Mutations in a minibinder against AP complex subunit sigma

The target is AP complex subunit sigma from Oligohymenophorea.

Target sequence: MIKVFLIVNSSGKIRIRRFYDEVEFARQQQIEQKLVQLTSKLSPNSCNFFKDLDGIYDKKCKIVMRFFGTLYFIAVIDEDESELGVLDLIQNIVDLMDKIFENACELDVLYHPDKMNALIDEIIVAGIVVETNIMDIQEALKQQETQIKNK

Starting binder, the first parent: SMTKKEIFVKKLLRYVERFMNDPSEHIRILGKLLKEGLDKHAEKIKSGEFTLEEFMEIIEEVKEILSKEPGFDFALDILYIFGTAGKIAFN

Structure prediction before any mutation:
């Protein structure tokens, strides 16, 4: 199960935040700050797996981080979730962003949070990875956009 | 198919138009200043001869103007994003 999903820029600003379990707001902010601090310790262009030994979320959890363009993609996962599966998940999200936004950049994320949240909701439901067919997800998001414009 | 530079410039022009119509006065000012800078290079943009150096000159000029006034922190964040995305796209 995925517990937390963040998208953070190179300056430490959080662009997308998703918590899939009930977590008190003050603790959410503490978790976010500590996860952002971890990004400053990463090498660019590396995929990083961590055990949550300091208990940022829970000592039994794992943390997956990937850097694409100018953005860090961060997932906190339980011990039953595959790190390699979450790498593929992050790649699929990036591939979808590139298709939706035509070579996606940080500004697309900043100005289209509703599209980003809709994209993530098609892939992650209640912390469970459910759909990975990029063409089906892209069509569903396109239909949703058309319904909004027709209001 | 379009190059990364061409996609970025198309996106830049589209976002600048959005900024000029934004509910925030500070974002409208950002959009106006970017539009004025880009208009100076309109022929080069149309011909595909617009360079990273010319783009970064616009970014730095707008940054200098907005940095002198309070209330532009968010506009300056957007400007930083454009500068960074441009450096990637023009490579």
């Amino acid at each position: 199960m995925i517990k937390v999903f963040l998208i953070v820029n190179s300056s430490g600003k959080i662009r997308i935040r998703r918590f899939y379990d009930e977590v008190e707001f003050a603790r959410q902010q503490q978790i976010e700050q500590k996860l952002v601090q971890l990004t400053s310790k990463l090498s660019p262009n590396s995929c990083n797996f961590f055990k949550d030994l300091d208990g940022i979320y829970d000592k039994k959890c794992k943390i997956v981080m990937r850097f694409f363009g100018t953005l860090y993609f961060i997932a906190v996962i339980d011990e039953d979730e595959s790190e390699l599966g979450v790498l593929d998940l992050i790649q699929n999200i990036v591939d979808l962003m590139d298709k939706i936004f035509e070579n996606a950049c940080e500004l697309d994320v900043l100005y289209h949070p509703d599209k980003m949240n809709a994209l993530i909701d098609e892939i992650i439901v209640a912390g469970i990875v459910v759909e990975t067919n990029i063409m089906d997800i892209q069509e569903a998001l396109k239909q949703q956009e058309t319904q909004i414009k027709n209001k | 198919s379009m190059t990364k530079k061409e996609i970025f410039v198309k996106k830049l022009l589209r976002y600048v138009e959005r900024f000029m119509n934004d509910p925030s006065e500070h974002i409208r000012i950002l959009g106006k200043l970017l539009k004025e800078g880009l208009d100076k290079h309109a022929e080069k943009i149309k011909s595909g001869e617009f360079t990273l150096e010319e783009f970064m000159e616009i970014i730095e000029e707008v940054k200098e103007i907005l940095s002198k006034e309070p209330g532009f922190d968010f506009a300056l964040d957007i400007l930083y994003i454009f500068g960074t995305a441009g450096k990637i796209a023009f490579n």

Every structure and outcome here is computed, and none has been checked by experiment.

What does F19Y, in helix 1 of the binder, do? Prediction: The mutant ranks far lower than the parent. Binder F19 rests against target Y111, but with tyrosine there the complex cannot be modelled reliably. The added hydroxyl may not fit, though there are no trustworthy new contacts to confirm this.

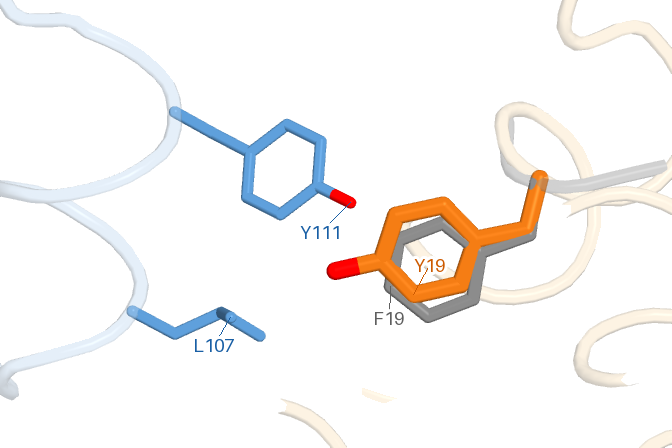
F19Y laid onto the parent's pose near target L107 and Y111, with the old side chain gray, the new one orange and target residues blue. Only one of the repeated predictions is pictured each time, with dashes for its possible hydrogen bonds; a bond that most other predictions lack is treated as absent in the text.

How do K4T in helix 1 and I27F in helix 2 fare together? Prediction: Predicted affinity decreases sharply. In the parent, binder K4 only grazes target N103, and binder I27 only grazes target Y111. The mutant's placement is uncertain, and such marginal contacts do not explain the loss or show which mutation causes it.

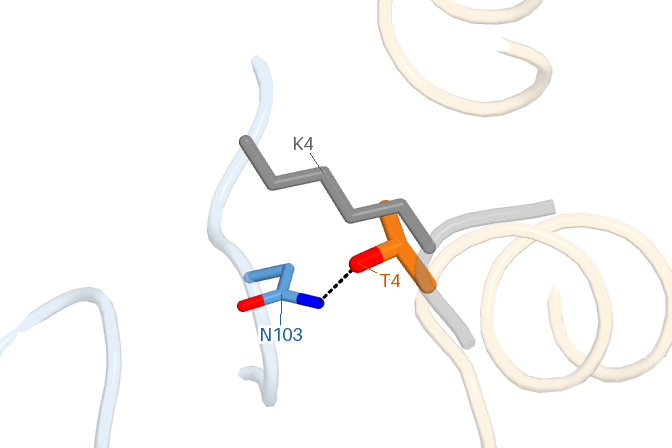
K4T beside target N103.

What follows from V9I in helix 1? Prediction: The mutant comes out behind. Binder V9 has no consistent contact with the target, and the isoleucine version gives no dependable complex, so the contacts leave this result unexplained.

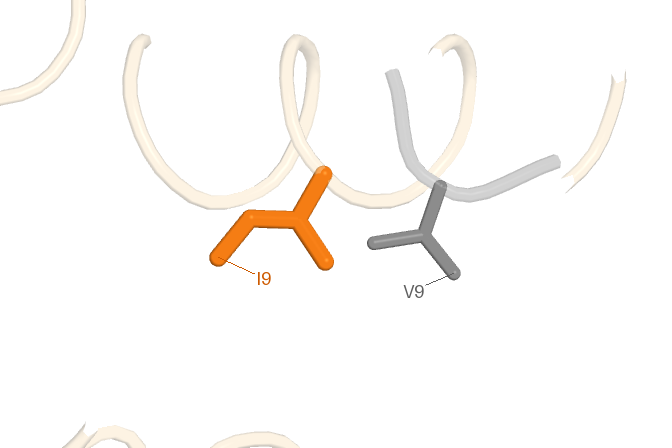
V9I, with no target residue close enough to draw.

What is the effect of R18L in helix 1? Prediction: It is predicted to boost binding, and this mutant becomes the parent. Both side chains lie against target Y111, but an uncharged leucine may suit the aromatic ring better. Elsewhere, binder D22 gains a hydrogen bond to Y111, and binder I78 shifts its contact from Y111 to target L107.

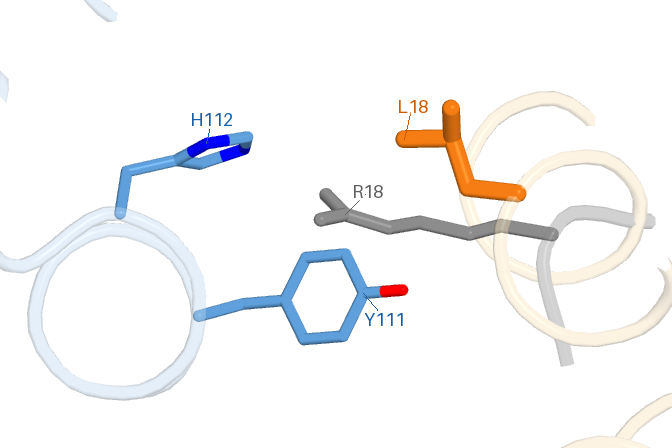
R18L with target Y111 and H112.

How does P70T, in a binder loop, compare? Prediction: The ranking is about the same, and the parent stays. Neither proline nor threonine keeps contact with the target here, which probably explains the tolerance.

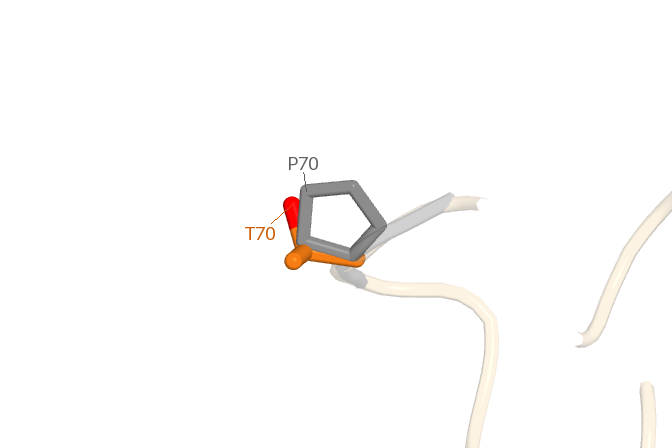
P70T, with the parent laid onto the mutant's pose and no target residue near enough to draw.

What happens with I81V in helix 4? Prediction: Predicted affinity increases greatly, making this mutant the parent. Valine sits against target E106 and L107, just as isoleucine does. Since the partners are unchanged, a plausible reading is that a side chain one carbon smaller lets the helix settle more comfortably while keeping its nonpolar contact.

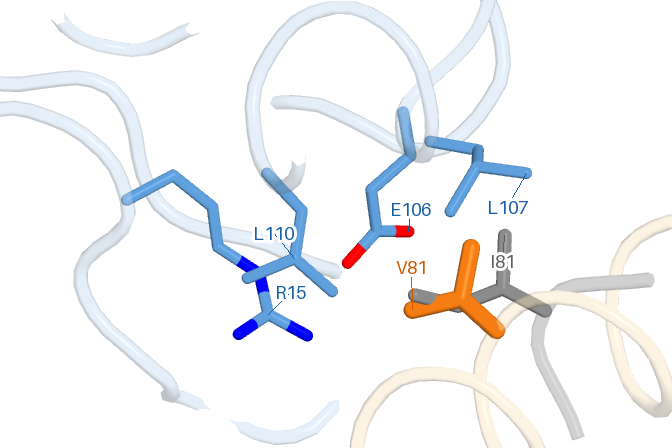
I81V among target R15, E106, L107 and L110.

What do Y80D and A85E, both in helix 4, do together? Prediction: The mutant ranks higher, and both mutations pass into the parent. Binder Y80 brushes target N9 and S11, whereas D80 brushes target K13. Binder A85 has no lasting contact, but E85 reaches target C105 and hydrogen bonds to the backbone of target E106 and L107. Binder F74 also picks up target Y111. Backbone amides are good partners for a carboxylate and may outweigh the nearby negative charge of E106, although neither mutation is tested alone.

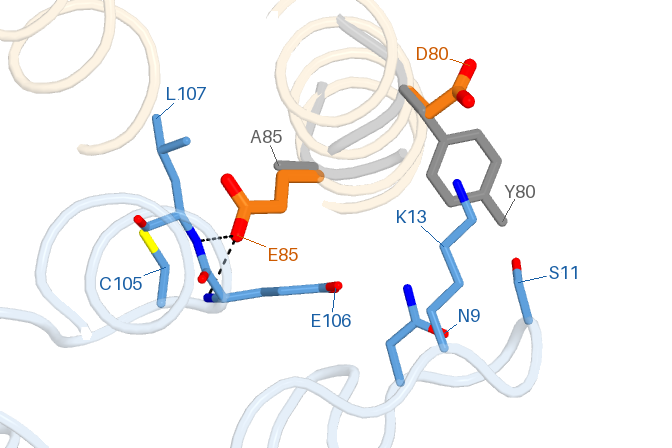
A85E and Y80D with target N9, S11, K13, C105, E106 and L107.

Where does V81Y, in helix 4, rank? Prediction: It comes out far behind the parent. Tyrosine still meets target E106 and L107, but binder E85 loses its backbone hydrogen bonds to them and its contact with target C105. The bulky ring probably crowds E85 away, and a new salt bridge from binder D80 to target K13 does not make up for it.

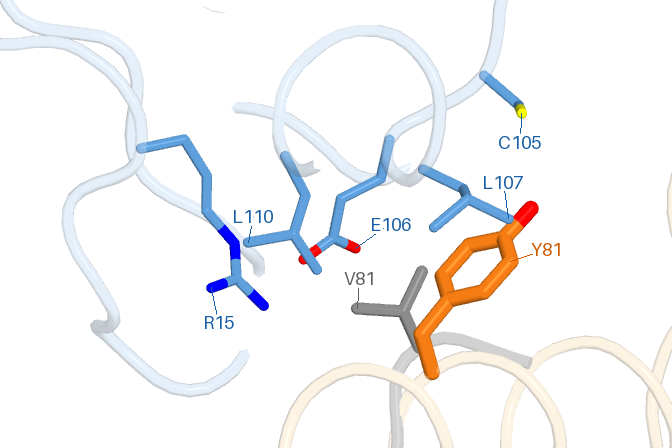
V81Y among target R15, C105, E106, L107 and L110.

What comes of pairing D22L, in the loop after helix 1, with E85D in helix 4? Prediction: The predicted effect is strongly negative. Binder position 22 trades a hydrogen bond to target Y111 for nonpolar contact. Binder D85 keeps the backbone hydrogen bonds and now leans on target E106. Binder V81 gains target L110, but binder K11, F74 and D77 lose touch with target C105, Y111 and L110, respectively. This mutant alone cannot tell us which mutation is responsible.

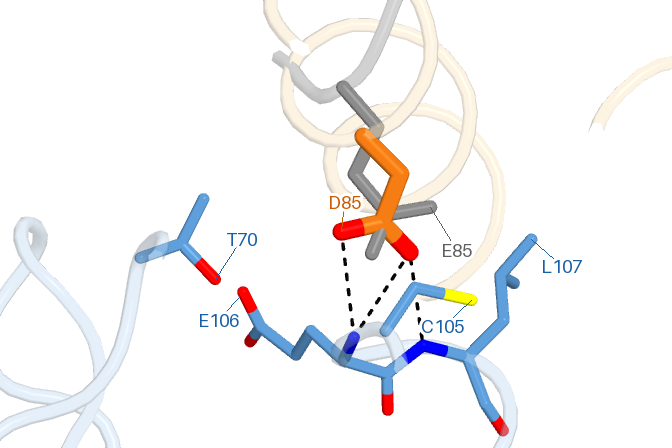
E85D with target T70, C105, E106 and L107.

What about R14E in helix 1 together with E85D? Prediction: Predicted affinity is essentially unchanged, and the parent is kept. Binder position 14 does not engage the target with either charge. Here D85 lacks the backbone hydrogen bonds and the contact with target C105, while staying near the like charge of target E106. The contacts do not explain why those losses cost so little.

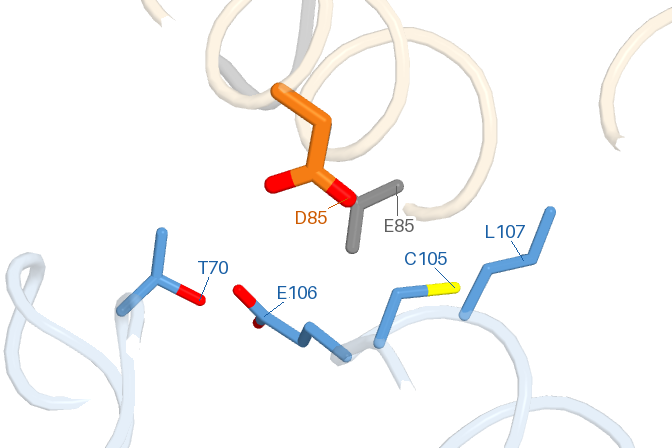
E85D near target T70, C105, E106 and L107.

How does V81N in helix 4 fare? Prediction: It is predicted to diminish binding. Asparagine keeps valine's contacts and adds hydrogen bonds to target E106 and the backbone of target L107, while binder I78 gains target L110. Burying an amide means stripping away its water, and the new bonds may not repay that cost.

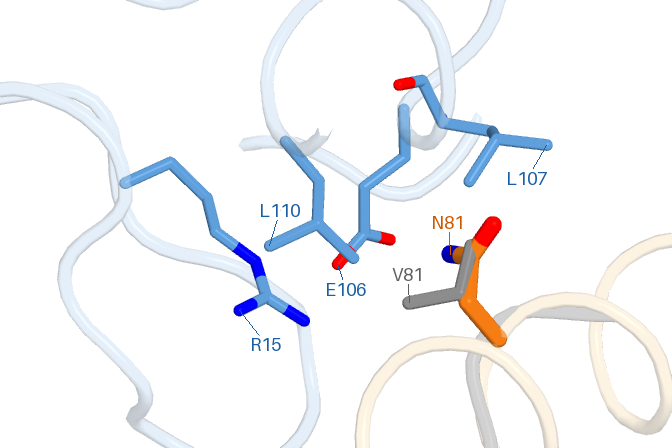
V81N among target R15, E106, L107 and L110.

What does D77G in helix 4 do? Prediction: The mutant ranks lower. Binder D77 forms salt bridges with target K13 and R15 and lies against target L110. Glycine retains only a faint touch on L110, and binder F74 loses target Y111. The missing charge pairing is a likely cause, and glycine may also loosen the helix.

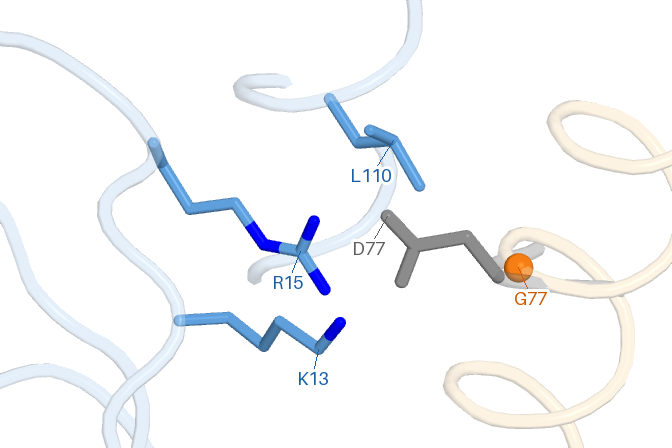
D77G with target K13, R15 and L110.

What is the effect of F74Y in helix 4? Prediction: It comes out about level with the parent and is not carried forward. Tyrosine stays on target L110 and hydrogen bonds to its backbone, but gives up phenylalanine's contact with target Y111. Binder I78 also gains L110, and these gains may roughly cancel the loss.

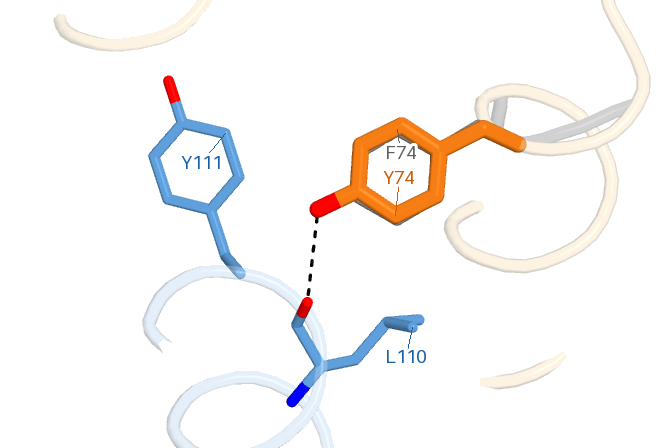
F74Y beside target L110 and Y111.

How do F82L and E85D, both in helix 4, compare with the parent? Prediction: The predicted effect is about neutral, so the parent remains. Leucine covers target L107 as phenylalanine does, suggesting that a ring is not essential, and binder D85 keeps the backbone hydrogen bonds. Binder F19 gains target L107, binder V81 gains target L110, and binder K11 shifts its packing from target C105 to D108. E85D has now appeared in two neutral pairs, which casts suspicion on D22L in the earlier loss without isolating it.

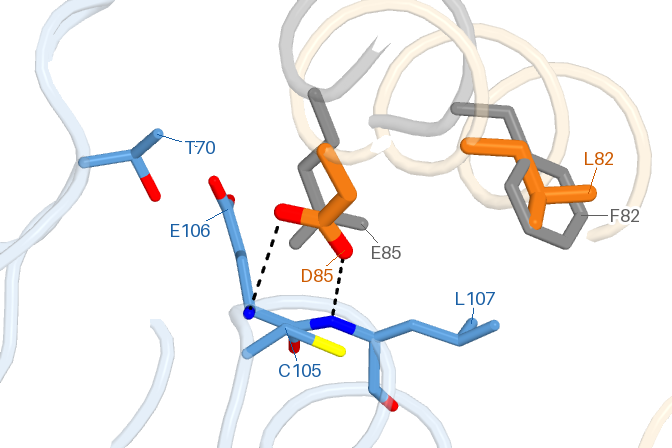
E85D and F82L with target T70, C105, E106 and L107.

What happens with F19D in helix 1? Prediction: The ranking hardly moves, and the parent stays. Aspartate keeps the contact with target Y111 and adds a hydrogen bond to it, while binder L18 and D22 lose their hold on that tyrosine. Binder I7 and F8 gain target E102 and L107, respectively, and binder K11 again shifts from target C105 to D108. Helix 1 seems to exchange one workable set of contacts for another.

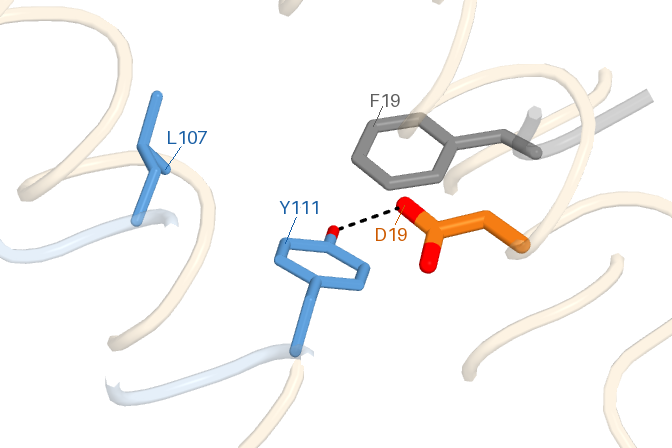
F19D near target L107 and Y111.

What does F19N do at the same position? Prediction: Predicted affinity holds about steady, and the mutation is not adopted. Asparagine both touches and hydrogen bonds to target Y111, with the same surrounding changes as aspartate, so charge seems to matter little here. Tyrosine's trouble may therefore be size more than polarity, although it was tested in an earlier parent.

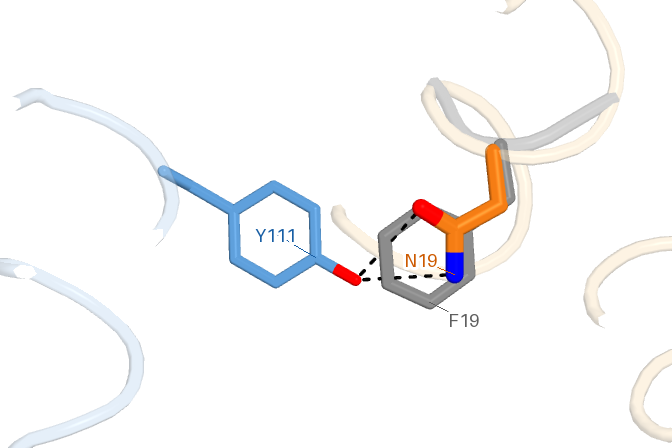
F19N beside target Y111, with the parent laid onto the mutant's pose.

The best design overall carries R18L, Y80D, I81V and A85E. It ranks far higher than the starting binder, and its interface is predicted with confidence.

Final binder sequence: SMTKKEIFVKKLLRYVELFMNDPSEHIRILGKLLKEGLDKHAEKIKSGEFTLEEFMEIIEEVKEILSKEPGFDFALDILDVFGTEGKIAFN

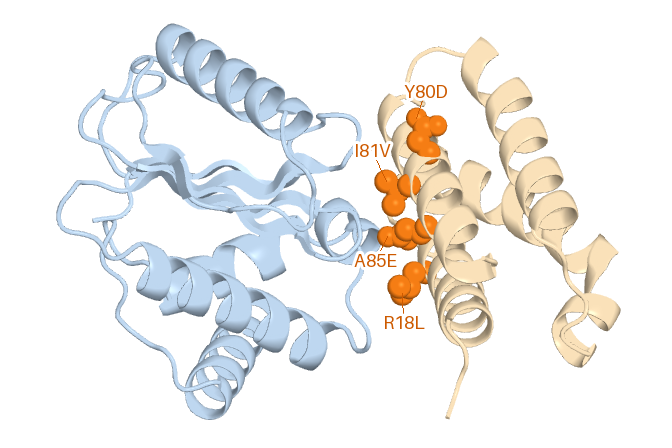
The whole final complex, with the target pale blue, the binder pale orange and side chains that differ from the start as orange spheres.

The predictions favor a binder whose helices 1 and 4 cover target L107, L110 and Y111 with largely nonpolar side chains and place polar groups around them. On helix 1, binder K11 bonds to the backbone of target F101, E102 and N103 and pairs with target D108, while binder Y15 lies on L107 and Y111 and hydrogen bonds to target D108 and H112. Neither is mutated, so their importance is inferred from contacts alone. Facing Y111, binder position 18 does better with leucine than arginine, and position 19 accepts phenylalanine, aspartate or asparagine.

On helix 4, the predictions favor a small nonpolar valine at binder position 81 and an aspartate at 77 facing target K13 and R15. They also favor D80 and E85 as a pair, with the glutamate reaching the backbone of target E106 and L107. Binder position 74 accepts phenylalanine or tyrosine, and 82 appears to accept phenylalanine or leucine. They argue against a larger or polar side chain at 81, glycine at 77, tyrosine at 19, isoleucine at 9, and the combinations K4T with I27F and D22L with E85D.